# Minibinder variants against a mosquito molybdopterin synthase subunit

The target is the molybdopterin synthase sulfur carrier subunit of *Anopheles gambiae*: MSNTDSVRVKLLFFAKSRELAGVSGTDDFLVPHAEIKCSELLDLICNRYNLSIIRNNVILAHNEQYCADLSETIRIRNGDELAVIPPISGG

The starting binder has 92 residues: QPPGSTKLVVIVLKDGKTAAFSIFILYENGTVEPPADPEEFDKYITKYSRKDLAEIMDKVAKANPDKSPDELAKLMQDELEKYGLSVLVFAQ

This is the structural model for those sequences.
Amino acid sequence: MSNTDSVRVKLLFFAKSRELAGVSGTDDFLVPHAEIKCSELLDLICNRYNLSIIRNNVILAHNEQYCADLSETIRIRNGDELAVIPPISGG
Amino acid sequence: QPPGSTKLVVIVLKDGKTAAFSIFILYENGTVEPPADPEEFDKYITKYSRKDLAEIMDKVAKANPDKSPDELAKLMQDELEKYGLSVLVFAQ
Repeated sequence: MSNTDSVRVKLLFFAKSRELAGVSGTDDFLVPHAEIKCSELLDLICNRYNLSIIRNNVILAHNEQYCADLSETIRIRNGDELAVIPPISGG
Repeated sequence: QPPGSTKLVVIVLKDGKTAAFSIFILYENGTVEPPADPEEFDKYITKYSRKDLAEIMDKVAKANPDKSPDELAKLMQDELEKYGLSVLVFAQ
């Protein structure tokens, strides 16, 4: 069962990410596993919040720690904050 | 998160790419609170502290009480650049 160690977290959307998501954040986003690969976590967020168009350039932070290597697995706890920061390159 | 507050992310750039970032709290009264935690961000702002940055941003917010958080973020970014910092500021 995929939900044996699921956690609920806060999401923060900034600037363009907020505009695309249509909300400034949520206090109650379900992550199906407390230990999760950063790429999977980012996919879940982007698929849920209409961020697929910027998915490859958006920056994910877990409690203000940059998830630079998307292949890494991180440990998330209930009440943690995930920040979704828009692409910074102008093109 | 206190009611009526907004979060600001400050992103430090090195060679045009994200080197570090930190999240500050902007209150309705214009007060800007530095983050409670840690050390990675300070390595990229060298002669300043997060408290110094919060004080600078606090002054911008209080001088511009009629501006939205997005407008304040832009003004704060411009002000921080006057101190020689290469940063972006975004509002929640």

The target site centres on a hydrophobic surface formed by Phe14, Ala61, Tyr66 and Ile85 in strands and Ala15, Pro86 and Ile88 in loops. Charged Arg18, Glu64 and Glu81 also belong to it. The binder meets this site mainly with its strands.

All structures and effects on binding here are computed rather than measured. Each variant is built on and compared with the current lead, initially the starting binder. Mutations always refer to the binder.

## 1. Gln92→Ser

Assume Gln92→Ser is introduced. Is binding predicted to drop?

Result: No, it is predicted to stay level. Terminal Gln92 rests against target Phe14 and Ser24, hydrogen-bonding to Ser24's backbone and, through its own backbone, to target Arg18. Serine keeps most of this, trading the Ser24 packing for a bond to target Phe13's backbone. The lead is unchanged.

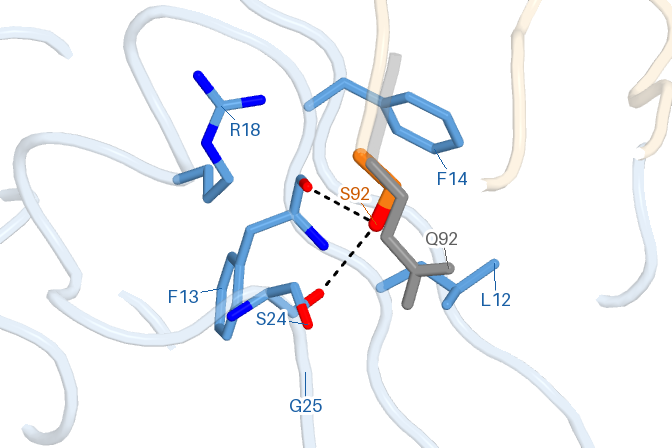
Gln92→Ser near target Phe13, Phe14, Arg18 and Ser24, with the old side chain gray, the new one orange and target residues blue. These views use one predicted model apiece and draw its polar contacts as dashes; the text counts only contacts that most of the models share.

## 2. Val9→Met/Gln92→His

Would Val9→Met/Gln92→His bind more weakly than the current lead, or more strongly?

Result: Much more weakly, the prediction says. Val9, in the first strand, and Gln92 both touch target Phe14 in the lead. The variant has no reliable bound structure. Larger side chains may crowd that spot, but neither mutation can be blamed separately. Both are dropped.

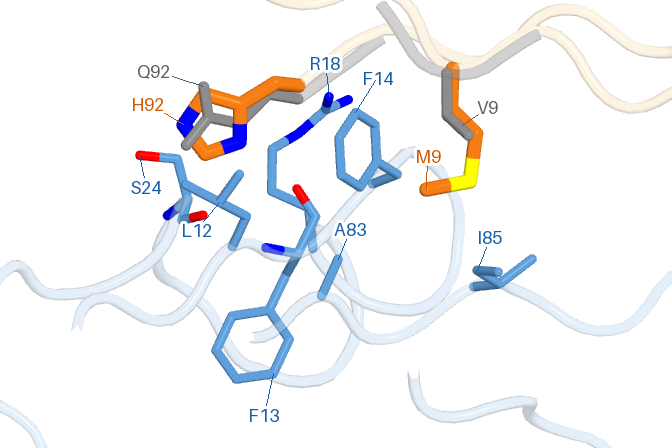
Val9→Met/Gln92→His with target Phe14, Arg18, Ser24 and Ile85.

## 3. Phe90→Trp

What is the expected affinity change for Phe90→Trp?

Result: A large decrease. Phe90, in the fourth strand, nestles among target Phe14, Ala15, Ile85 and Pro86. With tryptophan the binder cannot be placed with confidence, suggesting that the larger ring does not fit. Phenylalanine stays.

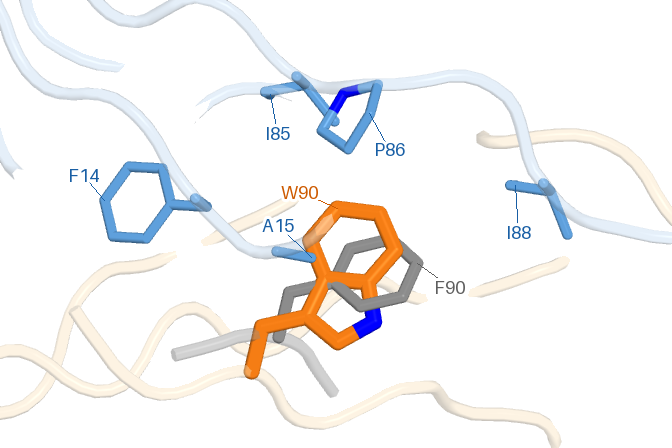
Phe90→Trp with target Phe14, Ala15, Ile85 and Pro86.

## 4. Ile23→Lys

With Ile23→Lys, does the binder become less sticky toward the target?

Result: Yes, it is predicted to be far less sticky. Ile23, in the second strand, lies against target Phe14 and Glu64, its backbone hydrogen-bonding to the latter. Lysine yields no dependable complex. Burying its charge plausibly costs more than the nearby glutamate repays, and isoleucine is retained.

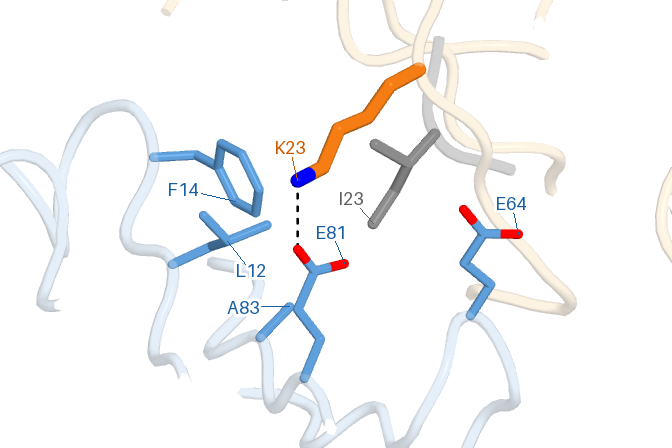
Ile23→Lys with target Phe14, Glu64 and Glu81.

## 5. Phe21→Leu

Suppose Phe21→Leu is introduced. Is binding predicted to drop?

Result: Yes, sharply. From the second strand, Phe21 reaches target Ala61, Glu64, Tyr66 and Ile85. Leucine leaves the binding arrangement uncertain, so no new contacts explain the loss. Hydrophobicity alone seems insufficient here, and the variant is set aside.

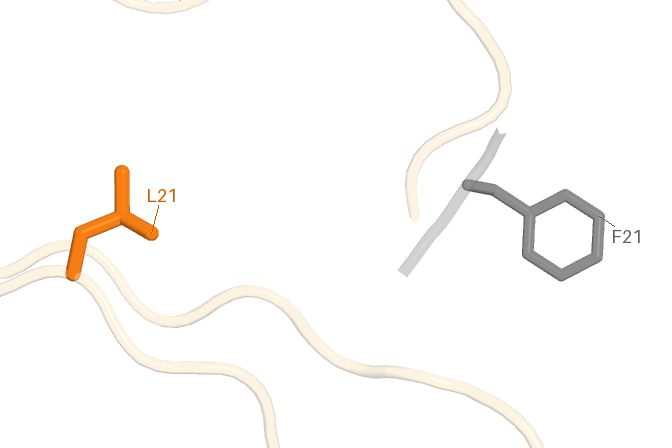
Phe21→Leu, with the old binder overlaid on the new pose and no target residue near enough to draw.

## 6. Gln92→Trp

Would Gln92→Trp weaken or strengthen binding?

Result: It is predicted to weaken it greatly. Glutamine's contacts with target Phe14, Arg18 and Ser24 give way to a complex too uncertain to interpret. Since serine is tolerated, this terminus may suit a modest polar group better than a bulky ring. Gln92 stays.

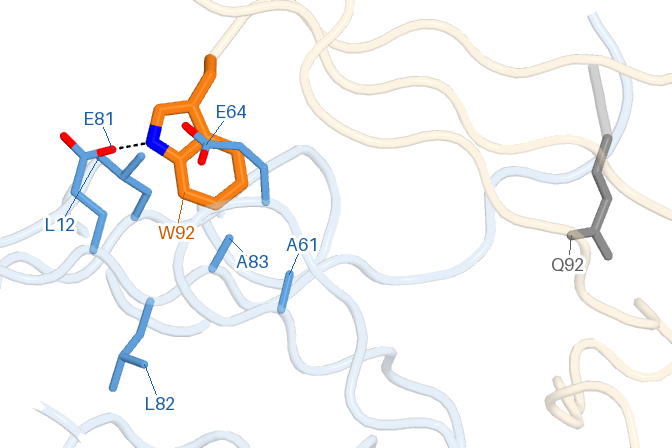
Gln92→Trp, with the old binder overlaid on the new pose near target Leu12, Ala61, Glu64 and Glu81.

## 7. Thr18→Pro

What affinity change is expected for Thr18→Pro?

Result: An increase. Thr18, in the second strand, only grazes target Ile59 and Ile88, whereas proline settles against target Tyr66 and Ile88. Its nonpolar ring probably suits these neighbours better than a hydroxyl does, and may stiffen the backbone. This variant becomes the current lead.

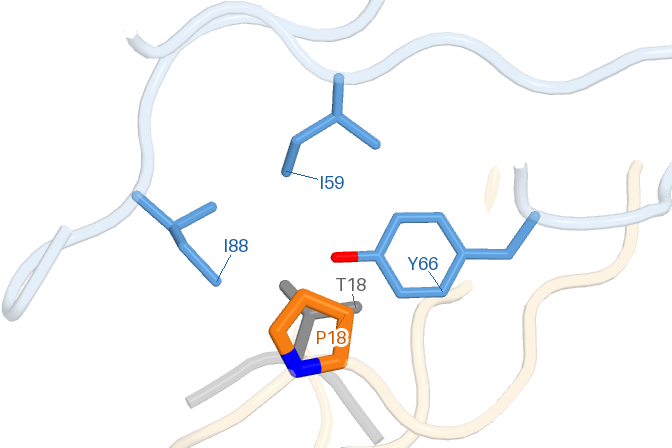
Thr18→Pro with target Ile59, Tyr66 and Ile88.

## 8. Val9→Ala

Does Val9→Ala make the binder less sticky?

Result: No, it is modelled as about equally sticky. Valine touches target Phe14 and Ile85, while alanine reaches only Phe14. Gains elsewhere, including a hydrogen bond from binder Ser22 to target Glu64, may compensate. The lead keeps Val9.

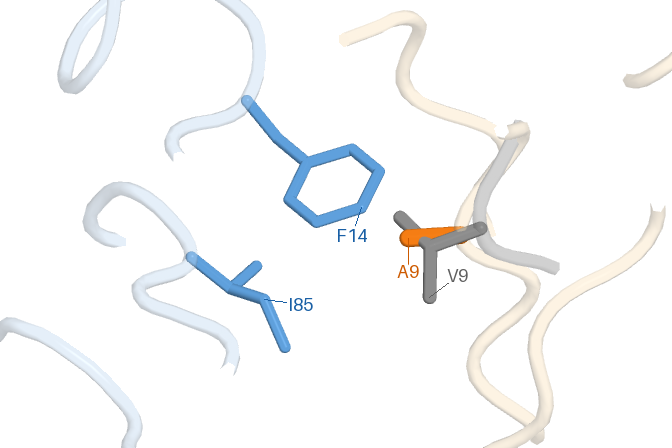
Val9→Ala with target Phe14 and Ile85.

## 9. Phe21→Val

Assume Phe21→Val is introduced. Is binding predicted to drop?

Result: No, it is predicted to rise. In the lead, Phe21 contacts target Ala61, Glu64, Gln65 and Tyr66; valine sits against Ala61 and Ile85. Binder Pro18 now reaches target Ile59, and binder Ser22 bonds to target Glu64. Valine's compact, β-branched shape favors strands, which may distinguish it from leucine, although leucine was tried without Pro18. Val21 is carried forward.

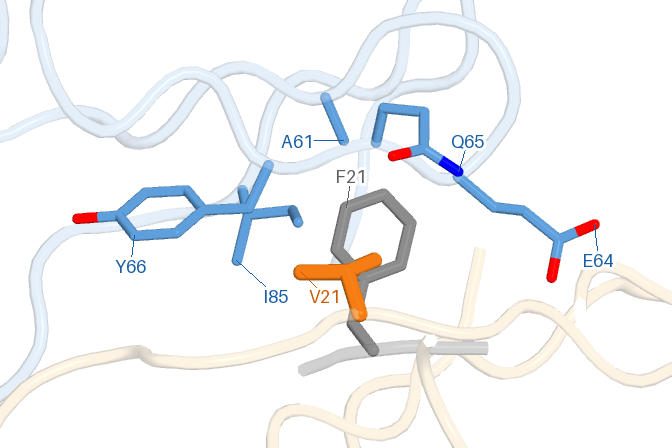
Phe21→Val with target Ala61, Glu64, Tyr66 and Ile85.

## 10. Ile11→Val

Would Ile11→Val bind more weakly than the current lead, or more strongly?

Result: Probably neither; the predictions are roughly equal. Either side chain reaches target Ile85 from the first strand, so isoleucine's extra carbon appears dispensable. Binder Val21 also picks up target Tyr66. Ile11 remains.

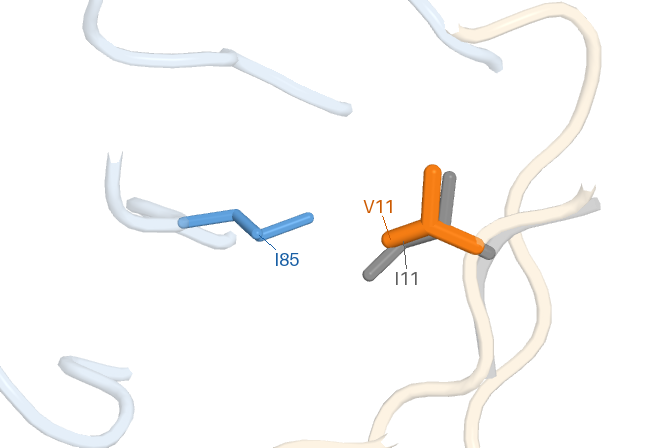
Ile11→Val with target Ile85.

## 11. Phe90→Val/Ala91→Met

What is the expected affinity change for Phe90→Val/Ala91→Met?

Result: A large decrease. Val90 keeps target Phe14 and Ala15 but exchanges Ile85 and Pro86 for Ile88. Met91 preserves the backbone pairing with target Ala15 and loses the bond to Arg18. Binder Ile11, Pro18 and Val21 also shed contacts, though Val21 gains others. Removing the ring may hollow out the interface, but neither mutation is tested alone, and neither is kept.

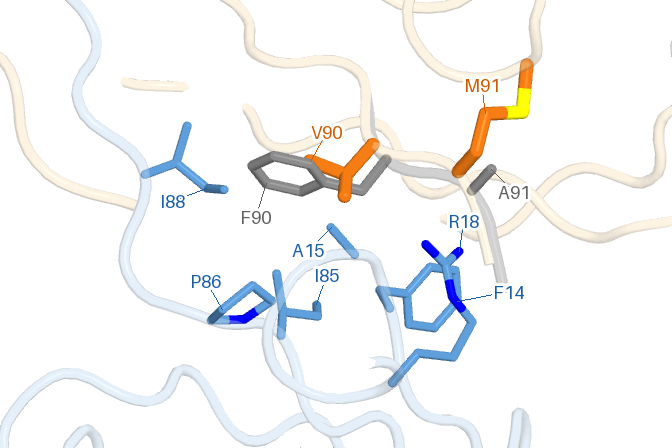
Phe90→Val/Ala91→Met with target Phe14, Ala15, Arg18, Ile85 and Pro86.

## 12. Ser22→Ile

With Ser22→Ile, does the binder become less sticky?

Result: No, its predicted stickiness is about the same. This second-strand position loses its hydrogen bond to target Glu64, which isoleucine merely brushes. A new salt bridge from binder Arg50 to that glutamate may offset the loss. Ser22 stays.

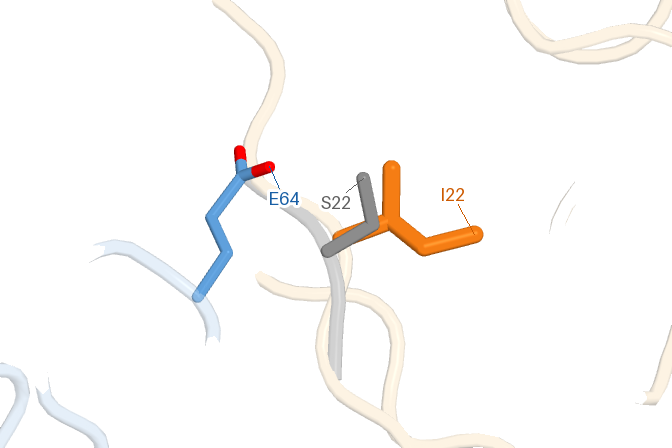
Ser22→Ile with target Glu64.

## 13. Ala91→Val

Suppose Ala91→Val is introduced. Is binding predicted to drop?

Result: No, it is predicted to hold steady. This fourth-strand residue hydrogen-bonds to target Ala15 and Arg18 through its backbone. Valine does the same, which probably explains the tolerance. The lead is unchanged.

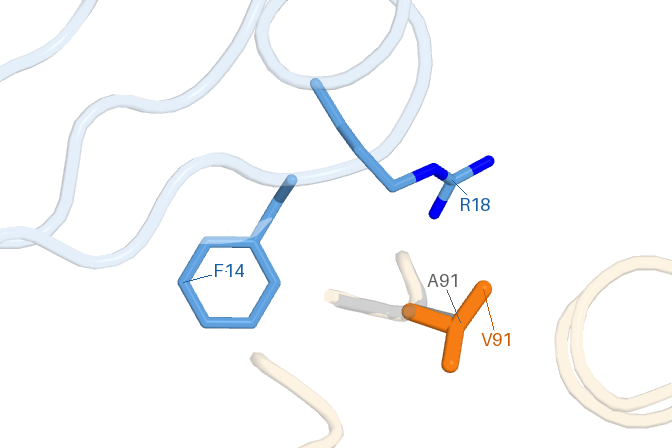
Ala91→Val with target Phe14 and Arg18.

## 14. Ile11→Val/Val21→Ile

Would Ile11→Val/Val21→Ile weaken or strengthen binding?

Result: Probably neither; computed binding is similar. Val11 still meets target Ile85, while Ile21 keeps target Ala61 and swaps Ile85 for Glu64. As Ile11→Val is neutral alone, position 21 appears to accept either β-branched hydrophobic residue. Neither mutation is adopted.

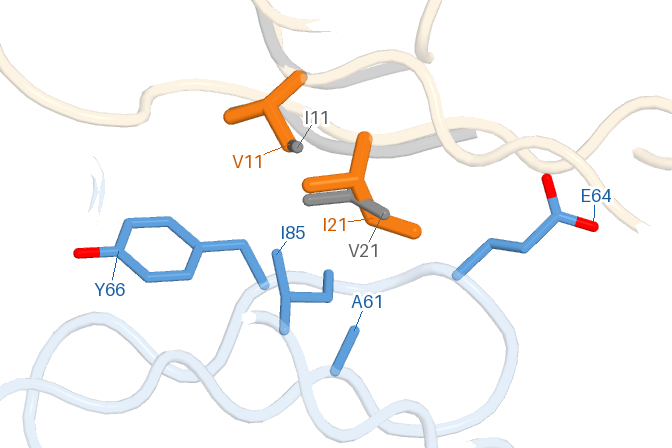
Ile11→Val/Val21→Ile with target Ala61, Glu64, Tyr66 and Ile85.

## 15. Ala19→Gly

What affinity change is expected for Ala19→Gly?

Result: A large decrease. Both residues only skim target Tyr66, but the neighbours change: binder Val21 loses target Ala61 and Ile85, and binder Ser22 loses its bond to target Glu64. Binder Lys7 also nears the like-charged target Lys10. Flexible glycine may unsettle the second strand, despite new contacts with Tyr66 elsewhere. Ala19 stays.

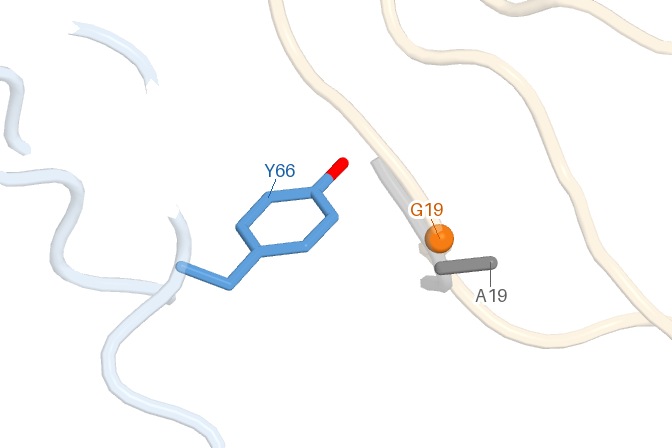
Ala19→Gly with target Tyr66.

## 16. Pro38→Ser/Leu88→Glu

Does Pro38→Ser/Leu88→Glu make the binder less sticky?

Result: No, it is predicted to become stickier. In the fourth strand, binder Glu88 keeps leucine's contact with target Ile88 and adds hydrogen bonds to the side chain and backbone of target Ser89. In a loop, Ser38 lightly touches target Glu64, where proline had no lasting contact. The new bonds may help, but the mutations' effects cannot be separated. Both enter the current lead.

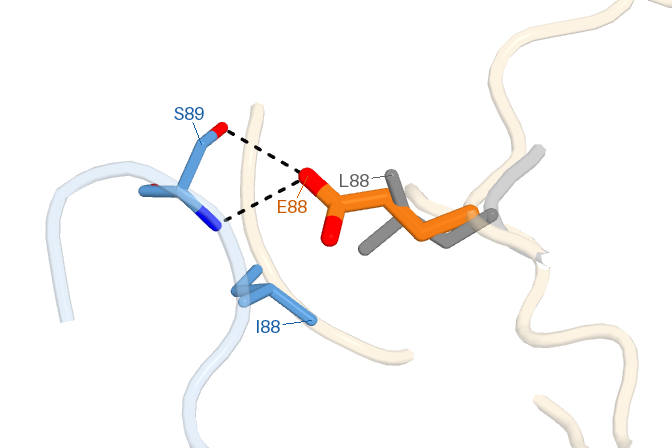
Leu88→Glu with target Ile88 and Ser89.

## 17. Pro35→Asn

Assume Pro35→Asn is introduced. Is binding predicted to drop?

Result: No, it is predicted to rise slightly. Loop residue Pro35 leans on target Glu64, whereas asparagine hydrogen-bonds to target Glu64 and Glu81. Its amide offers the donor that proline lacks, plausibly suiting this acidic patch. Asn35 is carried forward.

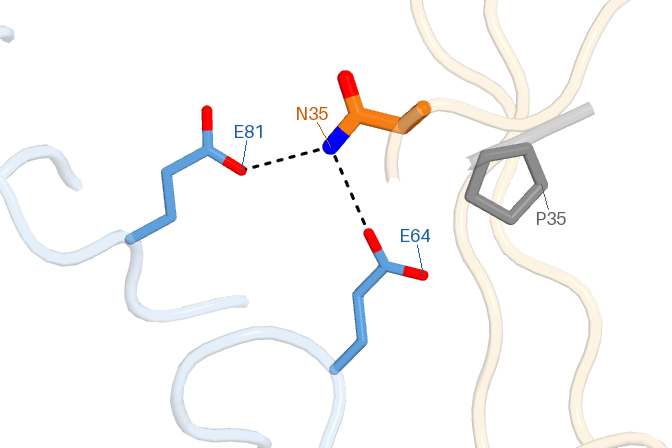
Pro35→Asn with target Glu64 and Glu81.

## 18. Ala36→Pro

Would Ala36→Pro bind more weakly than the current lead, or more strongly?

Result: Probably neither; the two are predicted to be about equal. Loop residue Ala36 scarcely reaches target Glu64, and proline makes no consistent contact. Glu64 loses its bond to binder Asn35 but engages binder Ser38 and Arg50, apparently an even exchange. Ala36 remains.

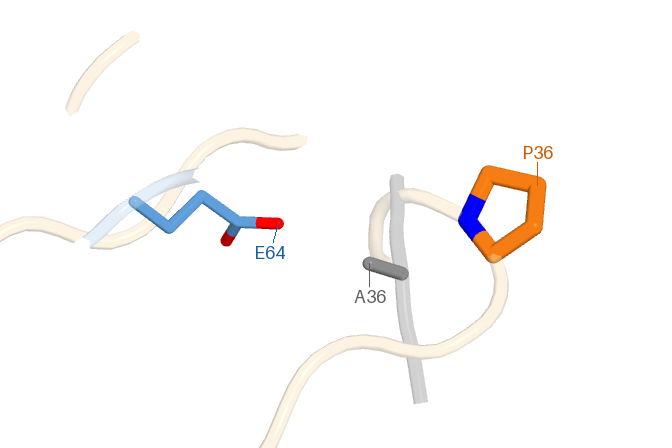
Ala36→Pro with target Glu64.

## 19. Val21→Asn

What is the expected affinity change for Val21→Asn?

Result: A large decrease. Val21 lies among target Ala61, Tyr66 and Ile85, and with asparagine no trustworthy complex emerges. A polar residue with little preference for strands probably suits neither this surface nor the binder's backbone. Valine is retained.

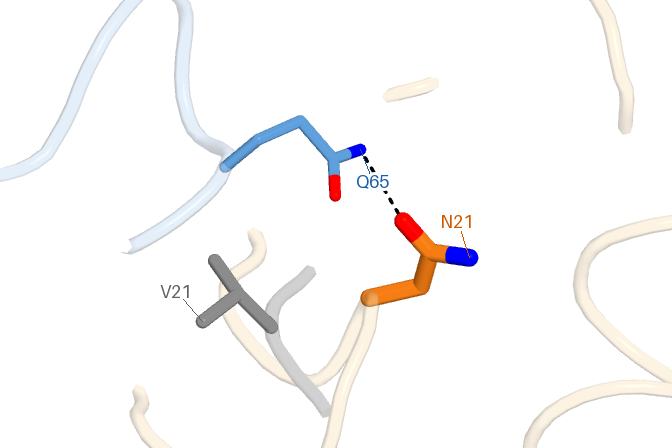
Val21→Asn, with the old binder overlaid on the new pose near target Gln65.

## The best design

The best design is variant 17, carrying Thr18→Pro/Phe21→Val/Pro35→Asn/Pro38→Ser/Leu88→Glu: QPPGSTKLVVIVLKDGKPAAVSIFILYENGTVEPNADSEEFDKYITKYSRKDLAEIMDKVAKANPDKSPDELAKLMQDELEKYGLSVEVFAQ

It is predicted to bind far better than the start, with a confidently modelled interface.

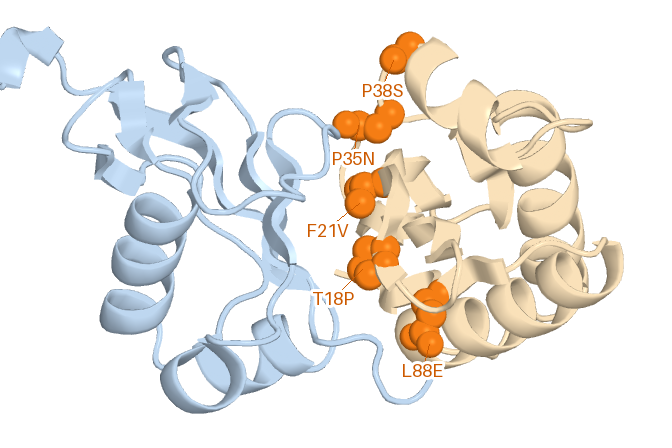
The final complex, with the target pale blue, the binder pale orange and side chains that differ from the start as orange spheres.

## What this target wants from a binder

The predictions favor a closely fitted hydrophobic centre. Binder Phe90 sits among target Phe14, Ala15, Ile85 and Pro86, and binder Ile23 also covers Phe14. Valine or isoleucine suits binder position 21 beside target Ala61, as proline suits position 18 beside target Tyr66 and Ile88.

Around that centre they favor polar partners: binder Lys7, Ser22 and Asn35 for target Glu64 and Glu81, binder Asp70 for target Arg18, and the backbone of binder Ala91 for target Ala15. Lys7 and Asp70 are never varied, so their importance is untested. Binder Ser38 and Glu88 are favored as a pair, although the bonds to target Ser89 do not persist in the final model.

Binder positions 9 and 11 tolerate smaller nonpolar side chains, 22 accepts isoleucine, 91 valine and 92 serine. The predictions argue against tryptophan at 90 or 92, lysine at 23, leucine or asparagine at 21, glycine at 19, and the pairs Val9→Met/Gln92→His and Phe90→Val/Ala91→Met.